User: The target is 7,8-dihydroneopterin aldolase from a Chloroflexota bacterium: MNHSSDRIILNEMNFFAYHGVYPDEKKNGQNFIVDLELYTDLSTAGKSDNLKHTIDYSNVYEIIKQIMETSSKNLLESLCEEISKTLLESFKISSVRIKIKKPDIKLSGDEIGYAAIEIFRTKI

The starting binder is a nanobody: QVQLVESGGALVQPGGSLRLSCAASGFEVKRGFARWYRQAPGKEREWVAGMNSRTNLKSYEDSVKGRFTISRDDARNTVYLQMNSLKPEDTAVYYCNVLGQEQYWGQGTQVTVSS

Modelled complex:
């Protein structure tokens, strides 16, 4: 309860990948930017200064990289679901917030700043 | 202690086949991403194949698609790489890797494809 807002943050992770529903997206690829929050109690590691008492976020990054760069999904929602489920099963965390954006997207031929999907998932 | 031990590397002729094994002890391979990497002389280690244990989705580097198959045997706690239609460019030390909360590497096994 007292540490329920403790989290590990990985923001602005950039991946070039081939997700999307349109043929141009699947053929040409685009950049995706991932922001991630892993909710877990950080107090034990903060006291002990021992990596084994926390989550090694380099391993988290590698898992996200593996999913982003070795699959092709139609929807950002599907990417968010797969990443969140994988992280919740692989690490000792209570919940995860993940946002994936397409910074180079065009809608109806027009450029916009970005489109993104953000979800929050809790371990059941 | 946690350990990954690769085996099955050999000298083989072009067009041949090999099956690499990676036996794990001290943890369960079904709980992470099982991966194979390779490193040719003078080159950087490169990813070859991966298997998401949660979804059983398998993925491959483009140059090995259709020729290599990753798999696992949970009863033996072992990851495999079936390599068919081997080419000289497949010559490398092959490393087993498991990625999860911890990351583990094997010591490597040499594959040489040469006439």
């Amino acid at each position: 309860m007292n540490h329920s807002s403790d989290r590990i943050i990985l923001n602005e992770m950039n991946f070039f990948a081939y997700h999307g529903v349109y043929p141009d997206e699947k053929k040409n690829g685009q950049n995706f930017i991932v922001d991630l929050e892993l909710y877990t109690d950080l107090s034990t590691a903060g006291k002990s200064d021992n990596l084994k008492h926390t989550i090694d976020y380099s391993n988290v990054y590698e898992i996200i990289k593996q999913i982003m760069e070795t699959s092709s999904k139609n929807l950002l929602e599907s990417l968010c679901e797969e990443i969140s489920k994988t992280l919740l099963e692989s690490f000792k965390i209570s919940s995860v917030r993940i946002k994936i954006k397409k910074p180079d997207i065009k809608l109806s031929g027009d450029e916009i700043g970005y489109a993104a999907i953000e979800i929050f998932r809790t371990k059941i | 202690q946690v350990q990954l031990v690769e085996s099955g590397g050999a000298l083989v002729q072009p067009g041949g086949s090999l099956r690499l094994s990676c036996a794990a002890s001290g943890f369960e391979v079904k709980r992470g991403f099982a991966r194979w990497y390779r490193q040719a002389p003078g080159k950087e280690r490169e990813w070859v194949a991966g298997m998401n244990s949660r979804t059983n989705l398998k993925s491959y580097e483009d140059s090995v698609k259709g020729r290599f198959t990753i798999s696992r045997d949970d009863a033996r706690n072992t990851v495999y790489l079936q390599m068919n239609s081997l080419k000289p460019e497949d010559t490398a030390v092959y490393y087993c890797n498991v990625l999860g909360q911890e990351q583990y590497w094997g010591q490597g096994t040499q594959v040489t494809v040469s006439s």

Where do they meet?

Model: Mostly on the target's helices. Binder Phe33 and Arg35 in CDR1, with Leu99 in CDR3, cover the area around target Glu62, Ile63 and Gln66, while CDR2 reaches target Glu82 and Glu89. Numbering is sequential along each chain and follows no antibody scheme. All structures and outcomes are computed, and none has been checked by experiment.

User: What happens with binder Leu99 to His and Gln103 to Arg?

Model: This variant is predicted to bind much more weakly. Leu99 rests against target Asn59, Glu62 and Ile63, and Gln103, also in CDR3, hydrogen bonds to the first two. Polar histidine may suit Ile63 poorly, but no reliable pose emerges.

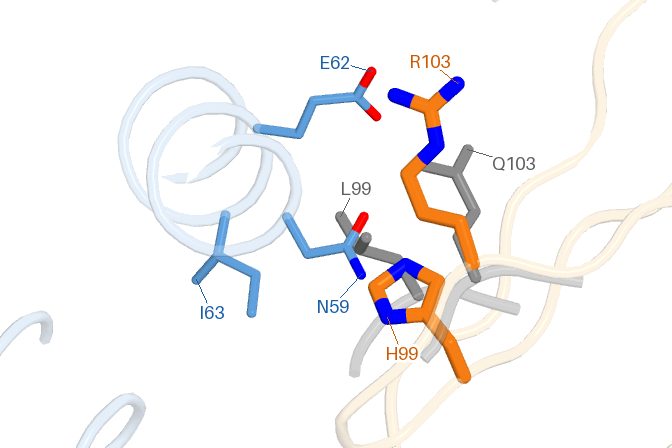
Leu99 to His and Gln103 to Arg are overlaid on the earlier pose near target Asn59, Glu62 and Ile63, with old side chains gray, new ones orange and target residues blue. Here and below, any dashes link polar atoms that lie close in one sampled model; the text follows the consensus of the predictions, so the two can differ.

User: And Leu99 to Ile with Gln103 to Gly?

Model: The pair is predicted to be very harmful. Isoleucine stays hydrophobic, while glycine removes the amide that bonds to target Asn59 and Glu62. The new pose is uncertain, and neither mutation can be blamed alone.

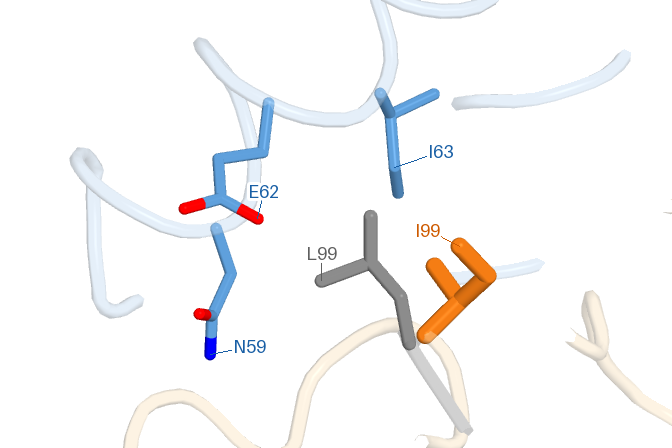
Leu99 to Ile is overlaid on the earlier pose beside target Asn59, Glu62 and Ile63.

User: What about Arg35 to Ser and Gln101 to Val?

Model: Much weaker binding is predicted. Serine cannot reproduce Arg35's salt bridge to target Glu62. Gln101 in CDR3 originally touches target Phe91 and bonds through its backbone to Asn59, but the replacements cannot be placed confidently.

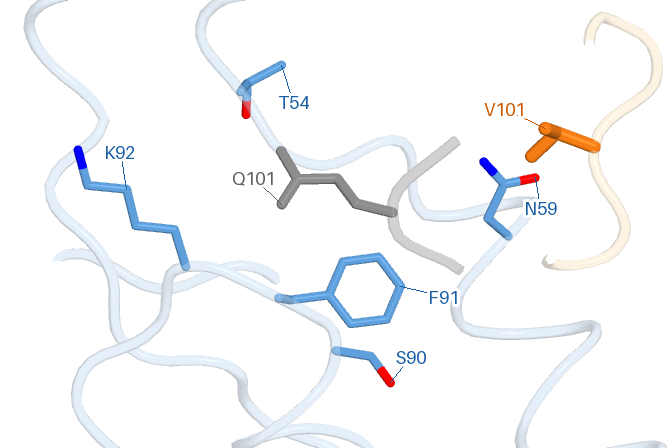
Gln101 to Val is overlaid on the earlier pose near target Asn59 and Phe91.

User: Binder Ser59 to Asn, with Gln103 to Tyr?

Model: These are predicted to be harmful. Ser59 in CDR2 lies against target Thr70, and Gln103 bonds to target Asn59 and Glu62. Larger side chains may fit less well, though there is no dependable pose to check.

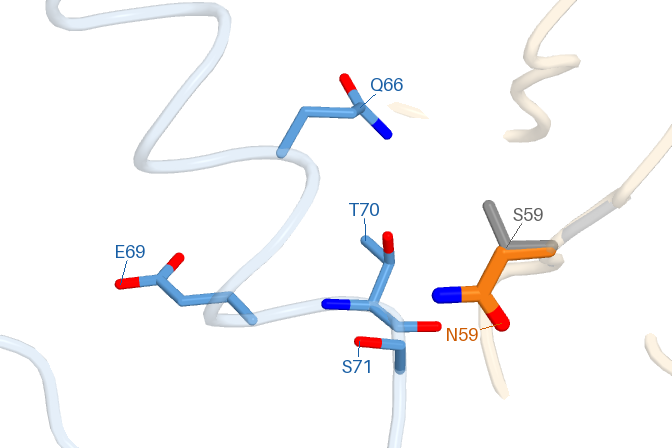
Binder Ser59 to Asn is overlaid on the earlier pose near target Gln66 and Thr70.

User: How about Ser59 to Ala and Gly100 to Arg?

Model: The variant is predicted to bind more weakly. Gly100 in CDR3 only grazes target Asn59, Ile63 and Phe91. Arginine might crowd that spot, and alanine drops a hydroxyl near target Thr70, but the new geometry is unresolved.

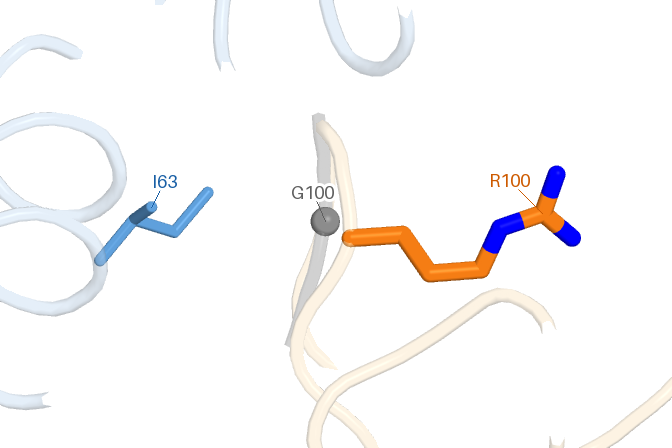
Gly100 to Arg is shown with target Ile63.

User: What does Ser53 to Pro do?

Model: It is predicted to make the nanobody bind much more tightly, and this becomes the working design. Neither residue at this CDR2 position holds a steady target contact, but neighbouring Arg54 gains a salt bridge to target Glu82. Proline restricts the backbone, so it may favor a loop shape that suits the site.

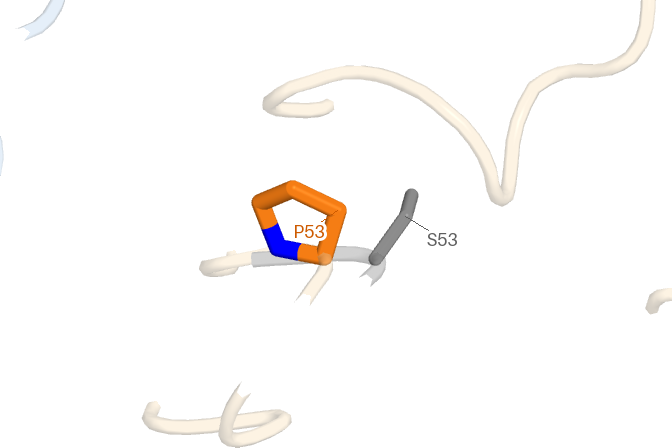
Ser53 to Pro is shown with no target residue close enough to draw.

User: From there, Arg54 to Phe and Leu57 to Val?

Model: They are predicted to be harmless but bring no gain, so neither is kept. Arg54's salt bridges to target Glu82 and Glu89 give way to phenylalanine packing along Lys85, Thr86, Glu89 and Ser90. That packing, and relief from repulsion by Lys85, may offset the loss. Val57, also in CDR2, loses leucine's contact with target Ser71.

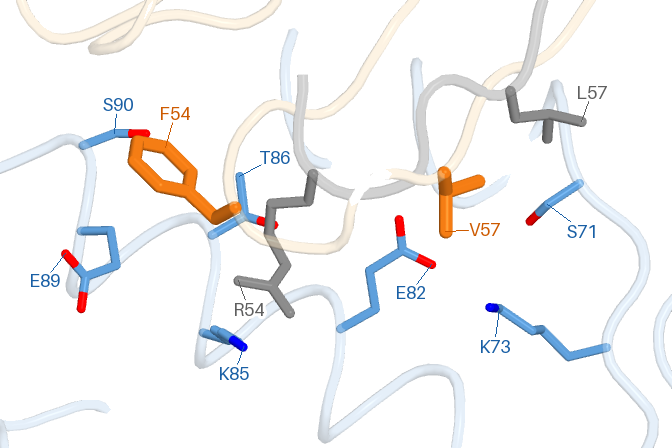
Arg54 to Phe and Leu57 to Val appear with target Ser71, Glu82, Lys85 and Glu89.

User: And Arg54 to Gln with Leu57 to Trp?

Model: Weaker binding is predicted. Gln54 trades the salt bridges for a hydrogen bond to target Glu89, and Trp57 still touches target Ser71. Binder Arg31 gains a bridge to Glu89, but Gln101 and Gln103 lose hydrogen bonds to target Asn59, so part of the cost may lie in CDR3.

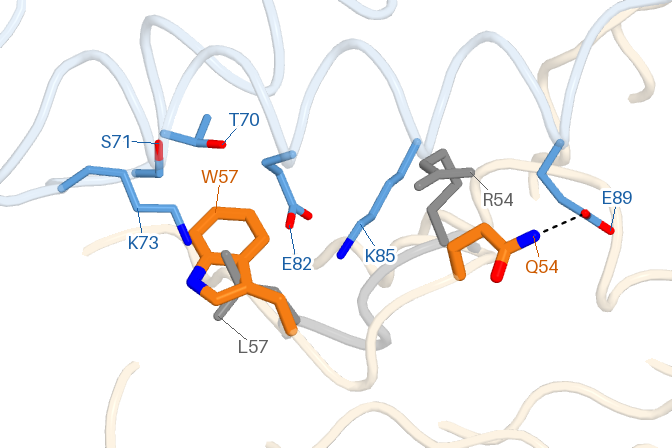
Arg54 to Gln and Leu57 to Trp appear near target Ser71, Lys85 and Glu89, with the old binder overlaid on the new pose.

User: Leu99 to Phe and Gly100 to Thr?

Model: This combination is predicted to be very harmful. Both add bulk where CDR3 meets target Asn59 and Ile63. Crowding is plausible, although no trustworthy pose confirms it.

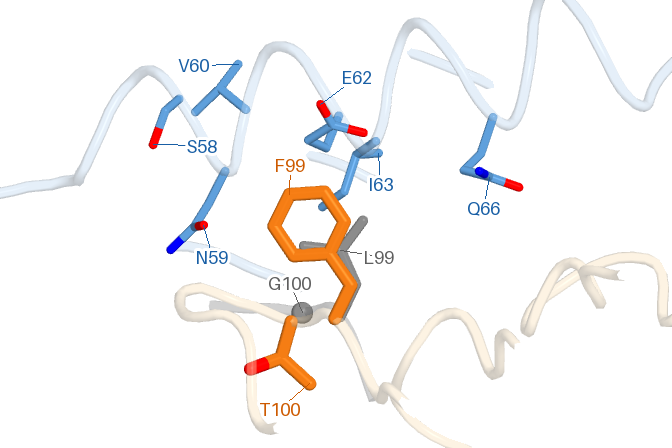
Leu99 to Phe and Gly100 to Thr appear with target Asn59, Glu62 and Ile63.

User: What about Gly100 to Asp and Gln101 to Gly?

Model: The variant is predicted to bind more weakly. Gly101 keeps the backbone bond to target Asn59 but lacks a side chain to lay against Phe91, and Asp100 merely brushes target Ser90. Binder Arg35 and Arg54 also lose their links to target Gln66 and Glu82, respectively.

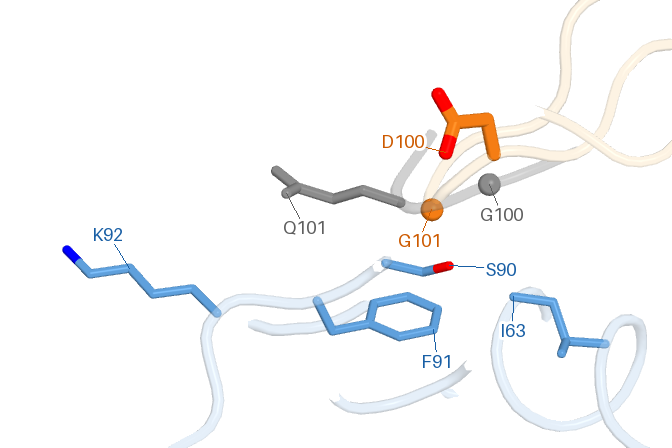
Gly100 to Asp and Gln101 to Gly appear with target Ser90 and Phe91.

User: Arg35 to Asn, together with Leu99 to Lys?

Model: Predicted binding is much weaker. Asn35 still bonds to target Gln66, but the Glu62 salt bridge disappears. Lys99 touches target Glu62 without restoring that bridge, and gives up leucine's packing against Asn59 and Ile63.

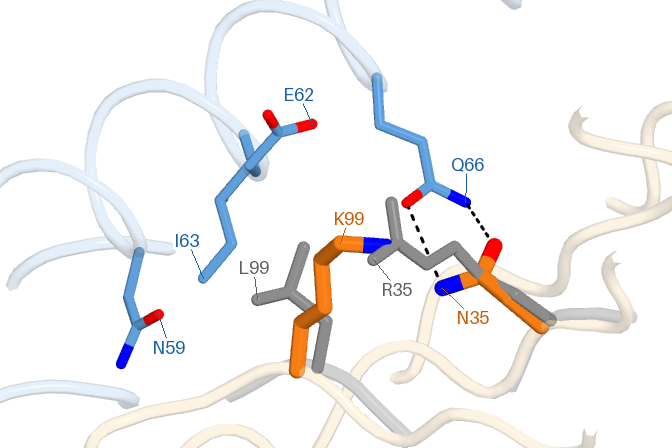
Arg35 to Asn and Leu99 to Lys appear with target Glu62, Ile63 and Gln66.

User: How about Arg54 to Gly and Gln103 to Asn?

Model: The pair is predicted to be helpful, and both enter the working design. The new residues hardly reach the target, giving up Arg54's salt bridges and Gln103's bond to target Asn59. However, binder Arg31 now pairs with target Glu89, Asn52 bonds to target Thr86, and framework Trp47 meets target Gln66. Shorter side chains may let other residues settle closer.

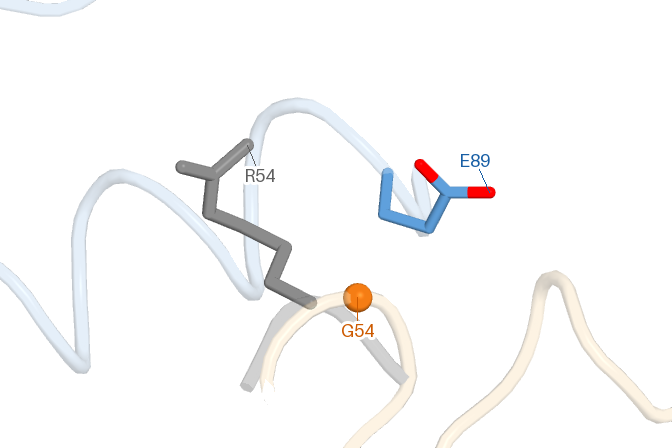
Arg54 to Gly appears near target Glu89, with the old binder overlaid on the new pose.

User: What does Arg31 to Ile do?

Model: It is predicted to be harmful. This CDR1 position loses its salt bridge to target Glu89, and isoleucine only skims Glu89 and Ser90. As the sole mutation, it suggests that a long, positive side chain is useful here.

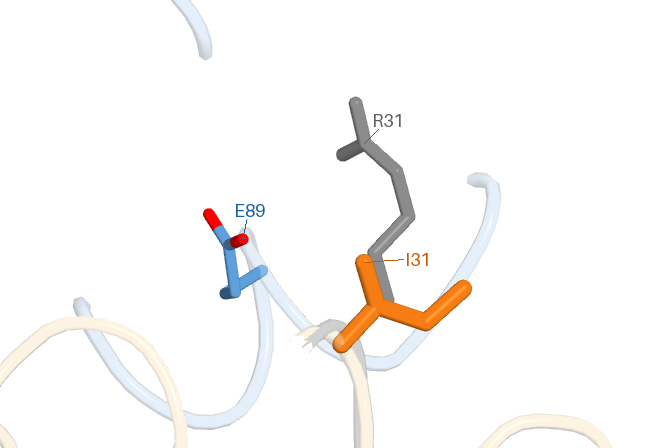
Arg31 to Ile is shown with target Glu89.

User: Arg35 to Thr and Gly54 to Leu?

Model: This variant is predicted to bind much more weakly. Thr35 retains the hydrogen bond to target Gln66 but loses arginine's packing and its bridge to Glu62. Leu54 finds target Lys85, which apparently does not compensate.

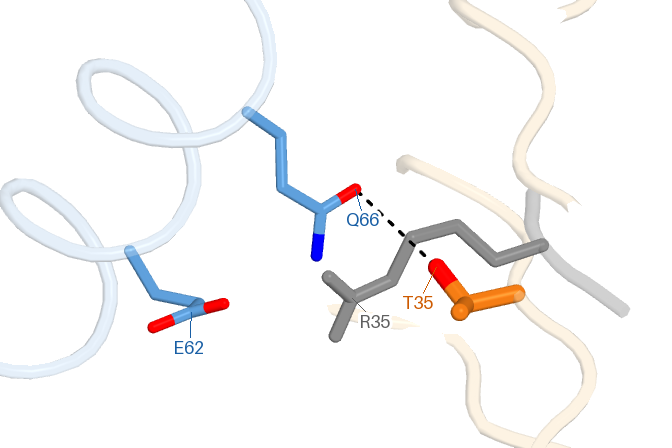
Arg35 to Thr is shown with target Glu62 and Gln66.

User: And Phe33 to Ile with Leu99 to Ile?

Model: Tighter binding is predicted, so the working design takes both. Ile33 keeps target Ile63, Gln66 and Thr86 while releasing Ile67, Ile99 keeps leucine's partners, and binder Thr55 gains a hydrogen bond to target Glu82. The branched side chains may fit the helices more snugly. Ile99 also appeared in the poorly ranked variant with Gly103, so its own contribution is unclear.

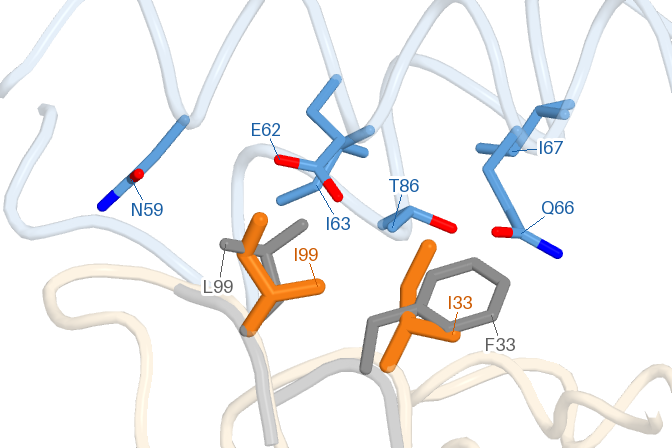
Phe33 to Ile and Leu99 to Ile appear with target Ile63, Gln66, Ile67 and Thr86.

User: What about Arg35 to Tyr?

Model: That mutation is predicted to be very harmful. Tyrosine bonds to and lies against target Gln66, but offers Glu62 no opposite charge, and binder Arg31 loses its bridge to target Glu89. Contact with Gln66 seems insufficient without the Glu62 pairing.

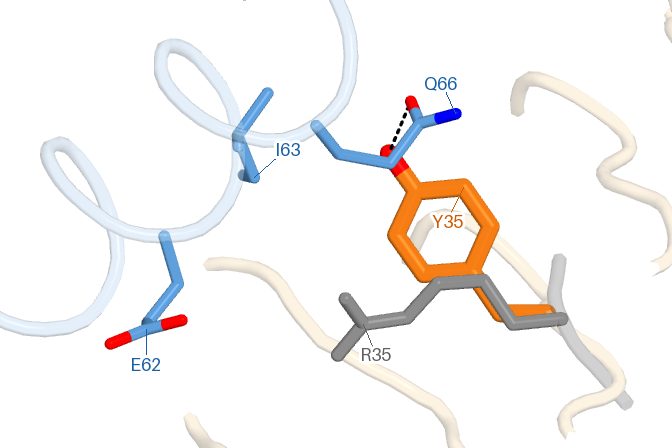
Arg35 to Tyr is shown with target Glu62, Ile63 and Gln66.

User: Gly54 to Val and Gln101 to Lys?

Model: The variant is expected to bind much more weakly. In the working design, Gln101 hydrogen bonds to the backbone of target Thr54, Ser90 and Lys92. Lys101 exchanges these for a backbone bond to target Asn59 and contact with Phe91, perhaps because lysine cannot both donate and accept as an amide does. Val54 reaches target Lys85 and Glu89, but binder Thr55 loses its bond to target Glu82.

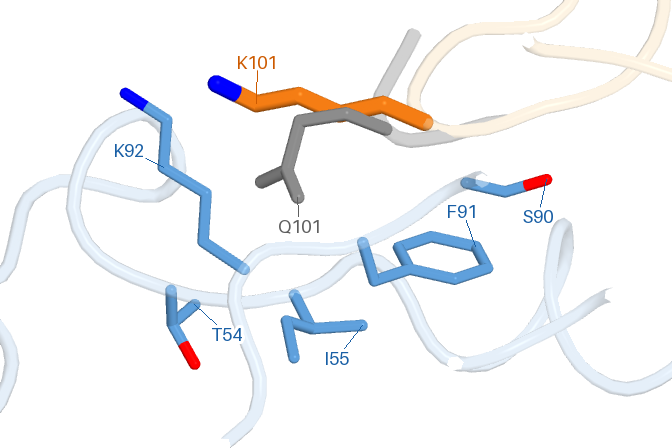
Gln101 to Lys is shown with target Thr54, Ser90, Phe91 and Lys92.

User: How about Arg35 to Leu and Gly100 to Glu?

Model: Together they are predicted to be very harmful. Leu35 touches target Gln66 but makes none of arginine's polar interactions. Glu100 lies against target Ser90, losing the backbone bond that Gly100 now makes to target Asn59.

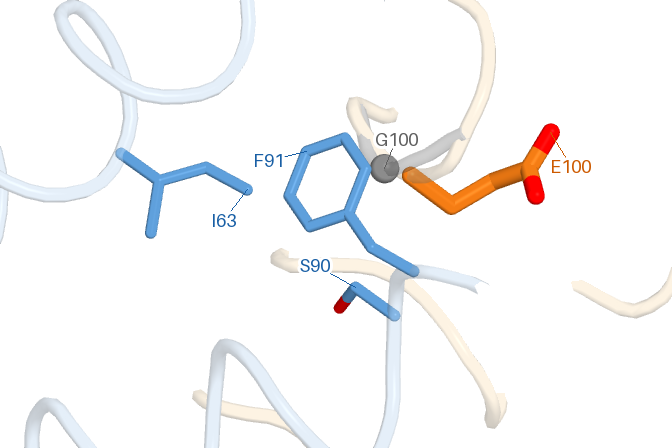
Gly100 to Glu is shown with target Ile63, Ser90 and Phe91.

User: And Gly32 to Ser with Gly100 to Asp?

Model: Much weaker binding is predicted. CDR1 position 32 only grazes target Ser90 either way. Asp100 rests on Ser90 and loses the backbone bond to target Asn59, while binder Gln101 loses its bond to target Thr54. A side chain at 100 may displace the loop.

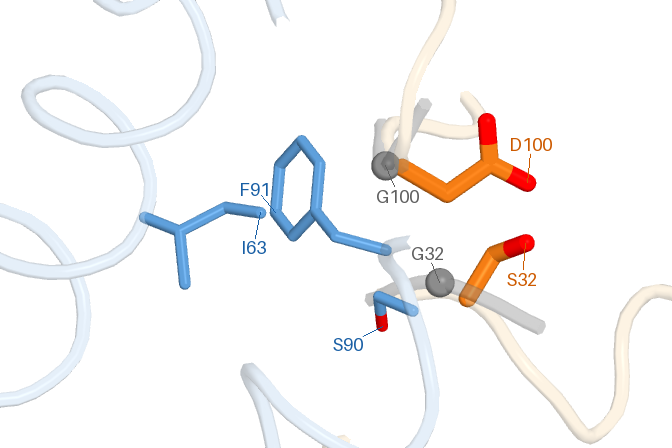
Gly32 to Ser and Gly100 to Asp appear with target Ile63, Ser90 and Phe91.

User: Which design comes out best overall?

Model: The one combining Phe33 to Ile, Ser53 to Pro, Arg54 to Gly, Leu99 to Ile and Gln103 to Asn. It is predicted to bind much more tightly than the start, with a confidently modelled interface.

Its sequence is: QVQLVESGGALVQPGGSLRLSCAASGFEVKRGIARWYRQAPGKEREWVAGMNPGTNLKSYEDSVKGRFTISRDDARNTVYLQMNSLKPEDTAVYYCNVIGQENYWGQGTQVTVSS

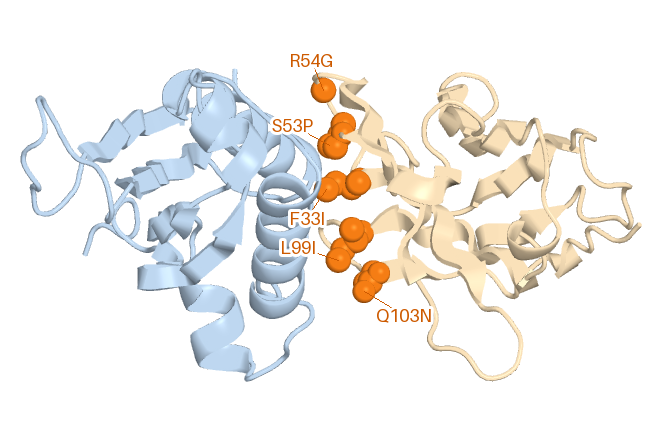
The final complex shows the target in pale blue and the binder in pale orange, with side chains that differ from the start as orange spheres.

User: What does this target want from a binder?

Model: The predictions favor arginines at binder positions 35 and 31, facing target Glu62 and Glu89, and proline at 53, probably for loop shape. Single mutations support each choice.

Paired mutations give less direct support for medium-sized hydrophobic side chains at 33 and 99 around target Ile63, glycine at 54 and 100, and glutamine at 101 to bond with the target's backbone. Binder Asn52 and Thr55 supply polar partners for target Glu82, though neither is varied.

The predictions argue most clearly against replacing Arg35. Every variant with a side chain at 100, an aromatic or charged residue at 99, or a substitute for Gln101 is also predicted to bind more weakly.